Client: Which surface of the target does this antibody Fv cover?

Consultant: A stretch of strands and adjoining loops on a desulfoferrodoxin ferrous iron-binding domain-containing protein from Roseobacteraceae. Every structure and binding effect here is computed, not measured.

Client: The target sequence is MRHICLTFAAVLIAGPLLAHEPEILGVRVEKSGTGLQVAVTLMHPDTGWDHYVDGWEVLDAEGNRLGYRLLHHPHVEEQPFTRSLNDLALPDGAQEIFVRAHCSVDGWNSEIFRVALEP

The starting binder is VH: EVQLQESGPSLVKPSQTLSLTCSVTGVSRKNYIVNWIRKFPGNKFEYMGYILYSGITVYNPSLKSRISFTRDTSKNQFYLKLNSVTTEDTATYYCAILLEDIWGAGTTVTVSS VL: DVVMTQSPVSLPVSLGDQASISCRSSQSLLHDDDGDQLHWFLQKPGQSPKLLIYKASDRASGVPDRFSGSGSGTDFTFKISRVEAEDLGVYFCFQNTENRFTFGGGTKLEIK

This is the structural model for those sequences.
Amino acid sequence: MRHICLTFAAVLIAGPLLAHEPEILGVRVEKSGTGLQVAVTLMHPDTGWDHYVDGWEVLDAEGNRLGYRLLHHPHVEEQPFTRSLNDLALPDGAQEIFVRAHCSVDGWNSEIFRVALEP
Amino acid sequence: EVQLQESGPSLVKPSQTLSLTCSVTGVSRKNYIVNWIRKFPGNKFEYMGYILYSGITVYNPSLKSRISFTRDTSKNQFYLKLNSVTTEDTATYYCAILLEDIWGAGTTVTVSS
Amino acid sequence: DVVMTQSPVSLPVSLGDQASISCRSSQSLLHDDDGDQLHWFLQKPGQSPKLLIYKASDRASGVPDRFSGSGSGTDFTFKISRVEAEDLGVYFCFQNTENRFTFGGGTKLEIK
């Protein structure tokens, strides 16, 4: 640590954390009665309970949570994987929803996945 | 071994806020889920909601307007607040890590003037 | 919300009898590829609840094989093949699909 470690330590901390964000591969939305069924397909290099995708949420255009899907366990071997929420309440006249996933280490995805709703 | 212990007042007056603490010891990981559950007189359970170690919360819709969960990860403590209590909130309150079958001993709270 | 209907409310038995408890849900608990999200707990007087059966039919660690669970979807059954005195208490079914969790109303197992 005599000539290069100060700048090197800062770079190491910042770089690796962003590589762990969950990847949303697709979202399927179906209207059922007065609610929504939302199915989200994810890819993430889960390693076990120390590092896994632990949930995802559905937001309206104002950023309010419409639903949260807890992922009950790691998916080390099952990749990609799909999990769903049923009977989400949809505000009248809503034209879009947004999805983001949460990693136990990296937190929420930096980018939000937009889904246009069919009229 | 992982242990949970609830603490807080045993008596709360109507219209006040009930505040409880769940203290978690013996856990080495930072990704567990603390569930809040209460049991009414007459042996009926109500699931109140959960908070992840990360701070993500989910509440029972029947309580959503009155309840909040917070935590302090530096102390491994998880907090429940229930506003505007009535005698119907008299119950034994538990915190639990349900996936691992780990429950606190419970704390009985009576709401009475 | 998923409504859990448990019956009977009280189940008097003699020691050595078989006991059977029913739990019905308002919607399927067979959710995604995670199996049936239905679990059975026992709470003895003065104790915290203890998990007996998870995912409808799997016994928790240390639970005797006289305890069993069956069913799928919306209709579930919990059985004790031979009731012992230590089995007395209140039994609850519990579901944890998606993001909201609910308990059944409870079944008190007691001696005739």

Consultant: H: and L: mark the binder's heavy and light chains, and target residues have no prefix. Numbering is sequential along each chain. Each round is compared with the reference, the best design so far.

Client: How would H:S54K + L:D34E change engagement? H:S54 grazes H102, while L:D34 hydrogen-bonds to H73 and salt-bridges R83.

Consultant: Predicted engagement is about the same, so neither swap is kept. The lysine reaches H102 and V105, and the glutamate pairs with R69 and R83, probably preserving the acid's role.

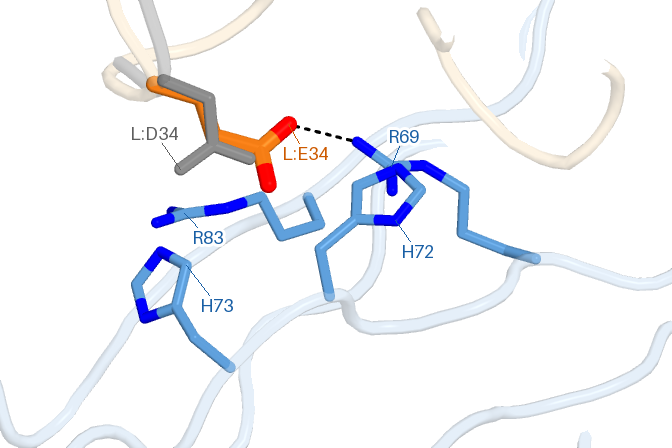
L:D34E with target R69, H72, H73 and R83 (old side chain gray, new orange, target blue). These views use one predicted model apiece and draw its polar contacts as dashes; the text counts only contacts that most of the models share.

Client: Would you expect H:I33Y + L:E98R to help? H:I33 rests on L70, and L:E98 touches L85 and hydrogen-bonds to N86.

Consultant: No, it should hinder engagement badly. No reliable pose emerges. Arginine near R69 may be repelled, but either swap could be responsible.

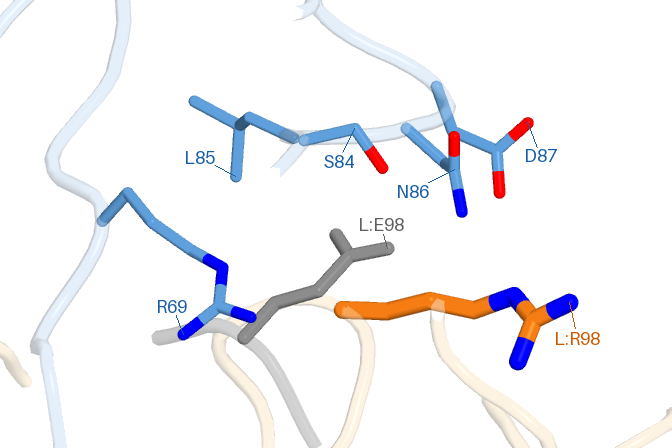
L:E98R with target R69, L85 and N86.

Client: Is H:T57Q + H:V58W expected to enhance or reduce affinity? H:T57's backbone hydrogen-bonds to R65, and H:V58 leans on Y68.

Consultant: Expected to reduce it sharply. The binder cannot be placed with confidence; perhaps tryptophan is too bulky beside Y68.

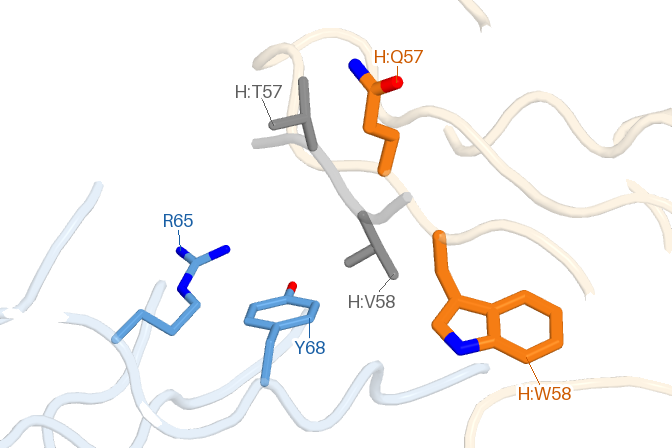
H:T57Q + H:V58W with target R65 and Y68.

Client: What would H:R29N + H:L52S do to engagement? H:R29 brushes D50, and H:L52 lies against D54 and L70.

Consultant: It is predicted to weaken it greatly, leaving no dependable pose. Losing leucine's cover over L70 is a plausible cause, though not an isolated one.

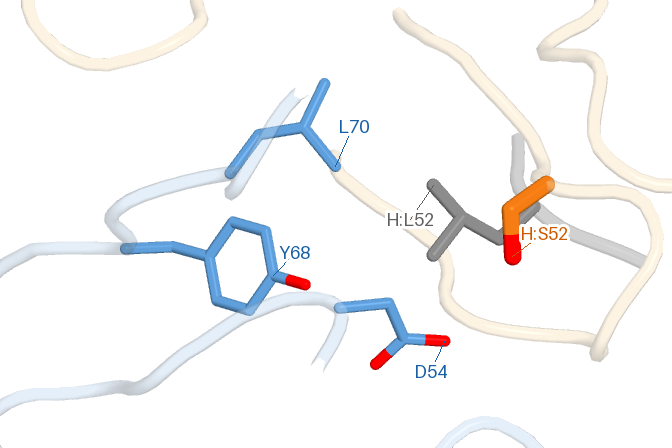
H:L52S with target D54, Y68 and L70.

Client: Should H:N31H help? The asparagine hydrogen-bonds to W49's backbone and touches Y52.

Consultant: No, modelled engagement seems unaffected, so the reference stands. Histidine meets D50 and hydrogen-bonds to S104's backbone, while H:R29 gains W49. It looks like an even trade.

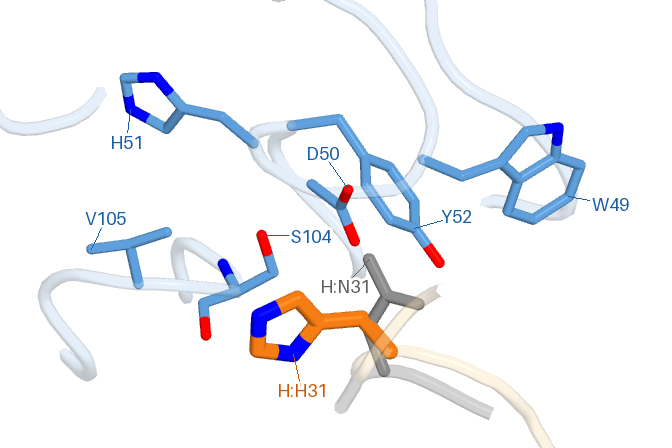
H:N31H with target W49, D50, Y52 and S104.

Client: Would H:V58I, at the valine touching Y68, raise or lower affinity?

Consultant: It is expected to lower it. Isoleucine still meets Y68, and L:D33 even gains a salt bridge to R83, so the contacts don't explain the loss.

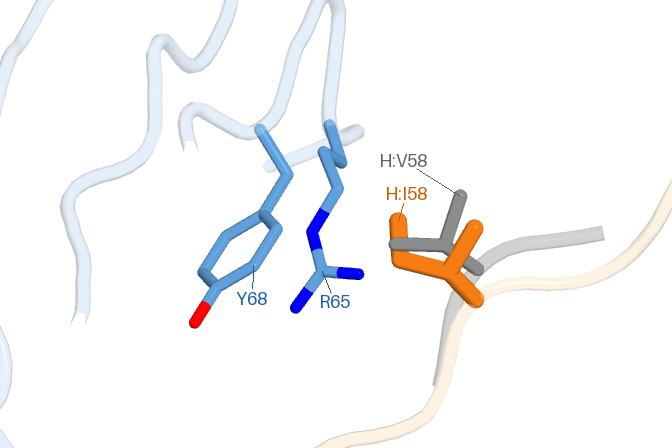
H:V58I with target R65 and Y68.

Client: How would L:D32S + L:D34H alter engagement? L:D32 salt-bridges R69 and hydrogen-bonds to S84, while L:D34 holds H73 and R83.

Consultant: Predicted engagement falls steeply, with no convincing complex. Removing both acids probably leaves this arginine-bearing patch poorly matched in charge.

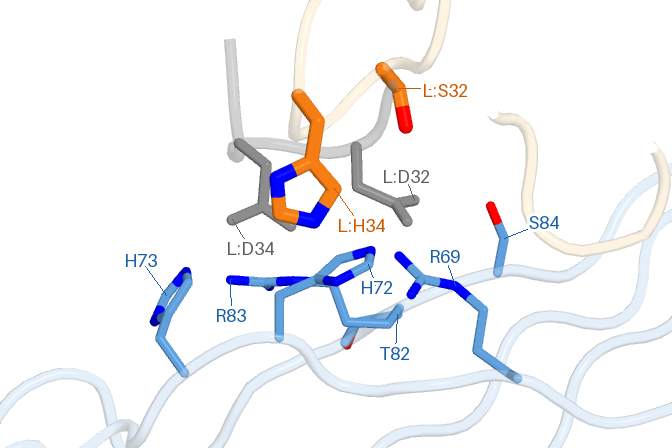
L:D32S + L:D34H with target R69, H73, R83 and S84.

Client: Would you expect H:I56L to help? The isoleucine nestles among Y68, H102 and W108.

Consultant: No, it should hinder engagement severely. The pose becomes uncertain. Leucine is the same size but branches farther from the backbone, which suggests this aromatic cluster is sensitive to shape.

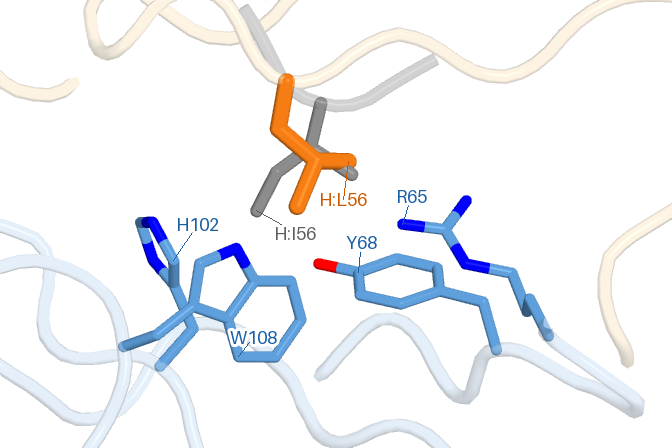
H:I56L with target Y68, H102 and W108.

Client: Is H:L52D + L:D33T likely to enhance or reduce affinity? H:L52 contacts D54 and L70, and L:D33 sits near the like-charged E78.

Consultant: Expected to reduce it greatly, and no trustworthy pose remains. An acid beside D54 might cost more than any relief near E78 gains.

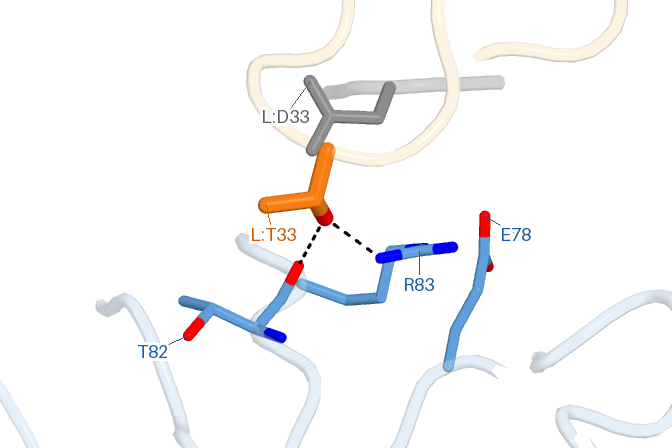
L:D33T with target E78, T82 and R83.

Client: How would H:N31H + L:N99D change engagement? H:N31 contacts W49 and Y52, and L:N99 hydrogen-bonds to Y68's backbone.

Consultant: It strengthens predicted engagement, and both swaps enter the reference. Histidine touches D50 and S104, and aspartate keeps the backbone bond. Since H:N31H alone is neutral, L:N99D probably makes the difference, perhaps through attraction to nearby R69.

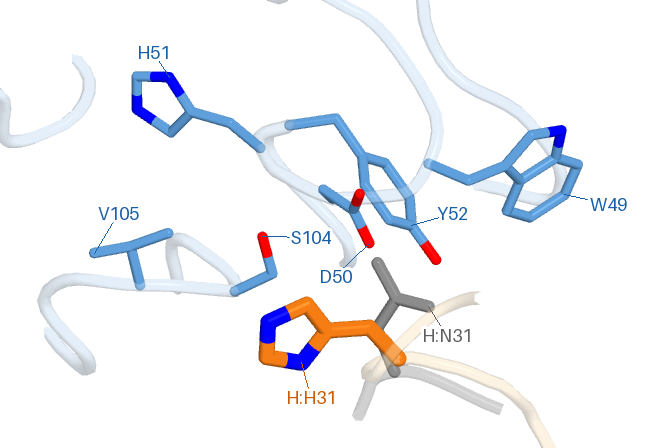
H:N31H with target W49, D50, Y52 and S104.

Client: Should H:Y50L + L:D99N help? H:Y50 lies across Y68 and L70, and L:D99 bonds to Y68's backbone.

Consultant: No, it should hinder engagement badly. Leucine loses Y68 and only skims L70, and H:T57's bond to R65 disappears. Asparagine bonds to the Y68 and L70 backbones and is tolerated in earlier designs, so the missing ring is the likelier main cause.

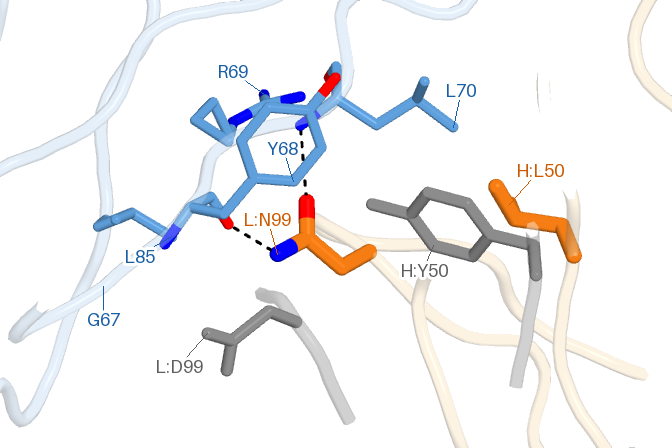
H:Y50L + L:D99N with target Y68, R69 and L70.

Client: Would H:R29V + H:I33F raise or lower affinity? H:R29 now touches W49, and H:I33 touches L70.

Consultant: Expected to do neither, so the reference stays. Phenylalanine keeps L70, valine makes no lasting contact, and H:H31 shifts from D50 and S104 to W49. The arginine appears dispensable.

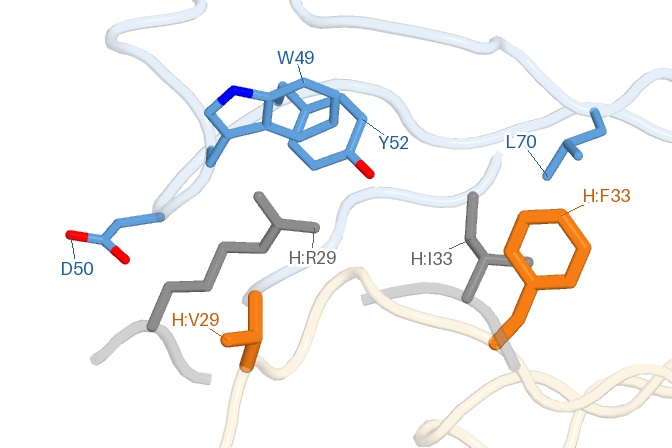
H:R29V + H:I33F with target W49, D50, Y52 and L70.

Client: What would L:D34N + L:D99I do to engagement? These acids hold H73 and R83, and Y68's backbone, respectively.

Consultant: It is predicted to weaken it drastically, with no settled pose. Both swaps remove negative charge near target arginines, and isoleucine's side chain cannot hydrogen-bond. Either loss could matter.

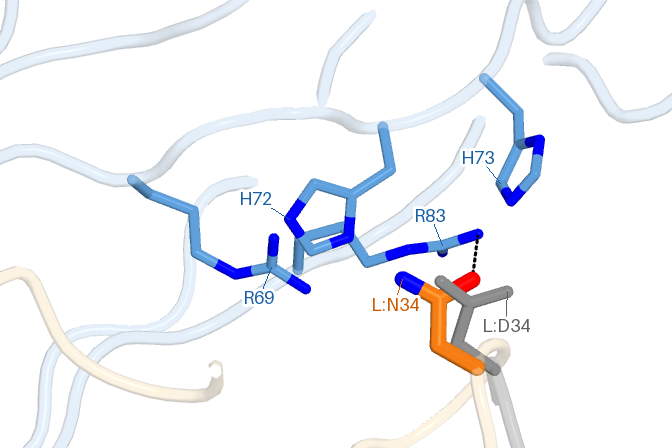
L:D34N with target R69, H73 and R83.

Client: Would you expect H:I56V to help, where isoleucine meets Y68, H102 and W108?

Consultant: Yes, it should help, and it joins the reference. Valine keeps those partners, while H:S54 gains a hydrogen bond to D54 and contact with S104. Unlike leucine, valine retains isoleucine's branching near the backbone, and its smaller size may let the loop settle closer.

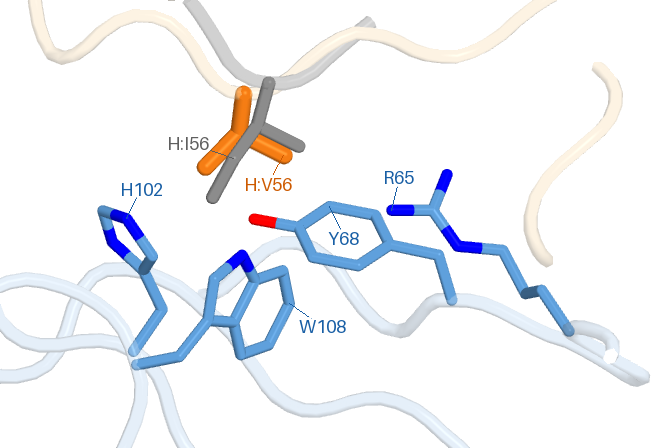
H:I56V with target Y68, H102 and W108.

Client: Is L:H31D + L:E98H expected to enhance or reduce affinity? L:H31 touches R69 and bonds to S84's backbone, while L:E98 contacts L85 and N86.

Consultant: Expected to enhance it, so both swaps are kept. Aspartate salt-bridges R69, and histidine hydrogen-bonds to R69 while resting on L85. L:D33 also trades its closeness to E78 for bonds with H73 and R83. Better charge pairing may explain the gain, though neither swap can be credited alone.

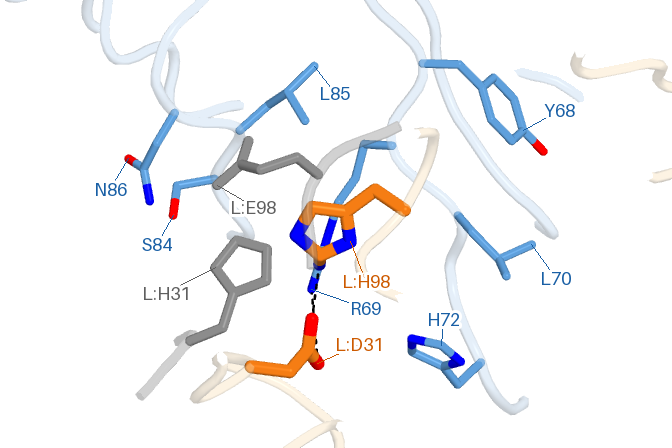
L:H31D + L:E98H with target R69, S84, L85 and N86.

Client: Which design comes out best overall?

Consultant: The one carrying H:N31H + H:I56V + L:H31D + L:E98H + L:N99D. It is predicted to engage far better than the start, with a confidently modelled interface. Its sequence is VH: EVQLQESGPSLVKPSQTLSLTCSVTGVSRKHYIVNWIRKFPGNKFEYMGYILYSGVTVYNPSLKSRISFTRDTSKNQFYLKLNSVTTEDTATYYCAILLEDIWGAGTTVTVSS VL: DVVMTQSPVSLPVSLGDQASISCRSSQSLLDDDDGDQLHWFLQKPGQSPKLLIYKASDRASGVPDRFSGSGSGTDFTFKISRVEAEDLGVYFCFQNTHDRFTFGGGTKLEIK

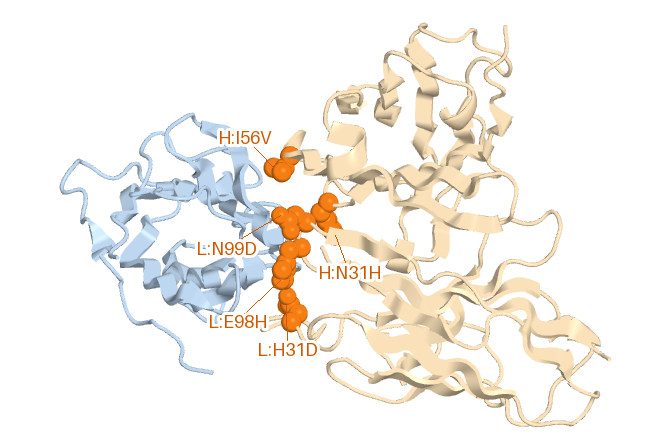
The final complex, with the target pale blue, the binder pale orange and changed side chains as orange spheres.

Client: So what does this target want from a binder?

Consultant: The predictions favor a closely fitted hydrophobic surface over Y68, L70, H102 and W108. That means an aromatic ring at H:50, leucine at H:52, and small, beta-branched valines at H:56 and H:58, with H:T57's backbone reaching R65. H:29 and H:31 are more forgiving, and H:33 appears to accept isoleucine or phenylalanine.

Around R69, H73 and R83, they favor acids from L:31 through L:34, aspartate at L:99, and histidine at L:98 alongside L:D31. They argue against extra bulk at H:58 and leucine at H:56. On the less direct evidence of paired swaps, they also disfavor small polar residues at H:52 and stripping several acids from the light chain's loops at once.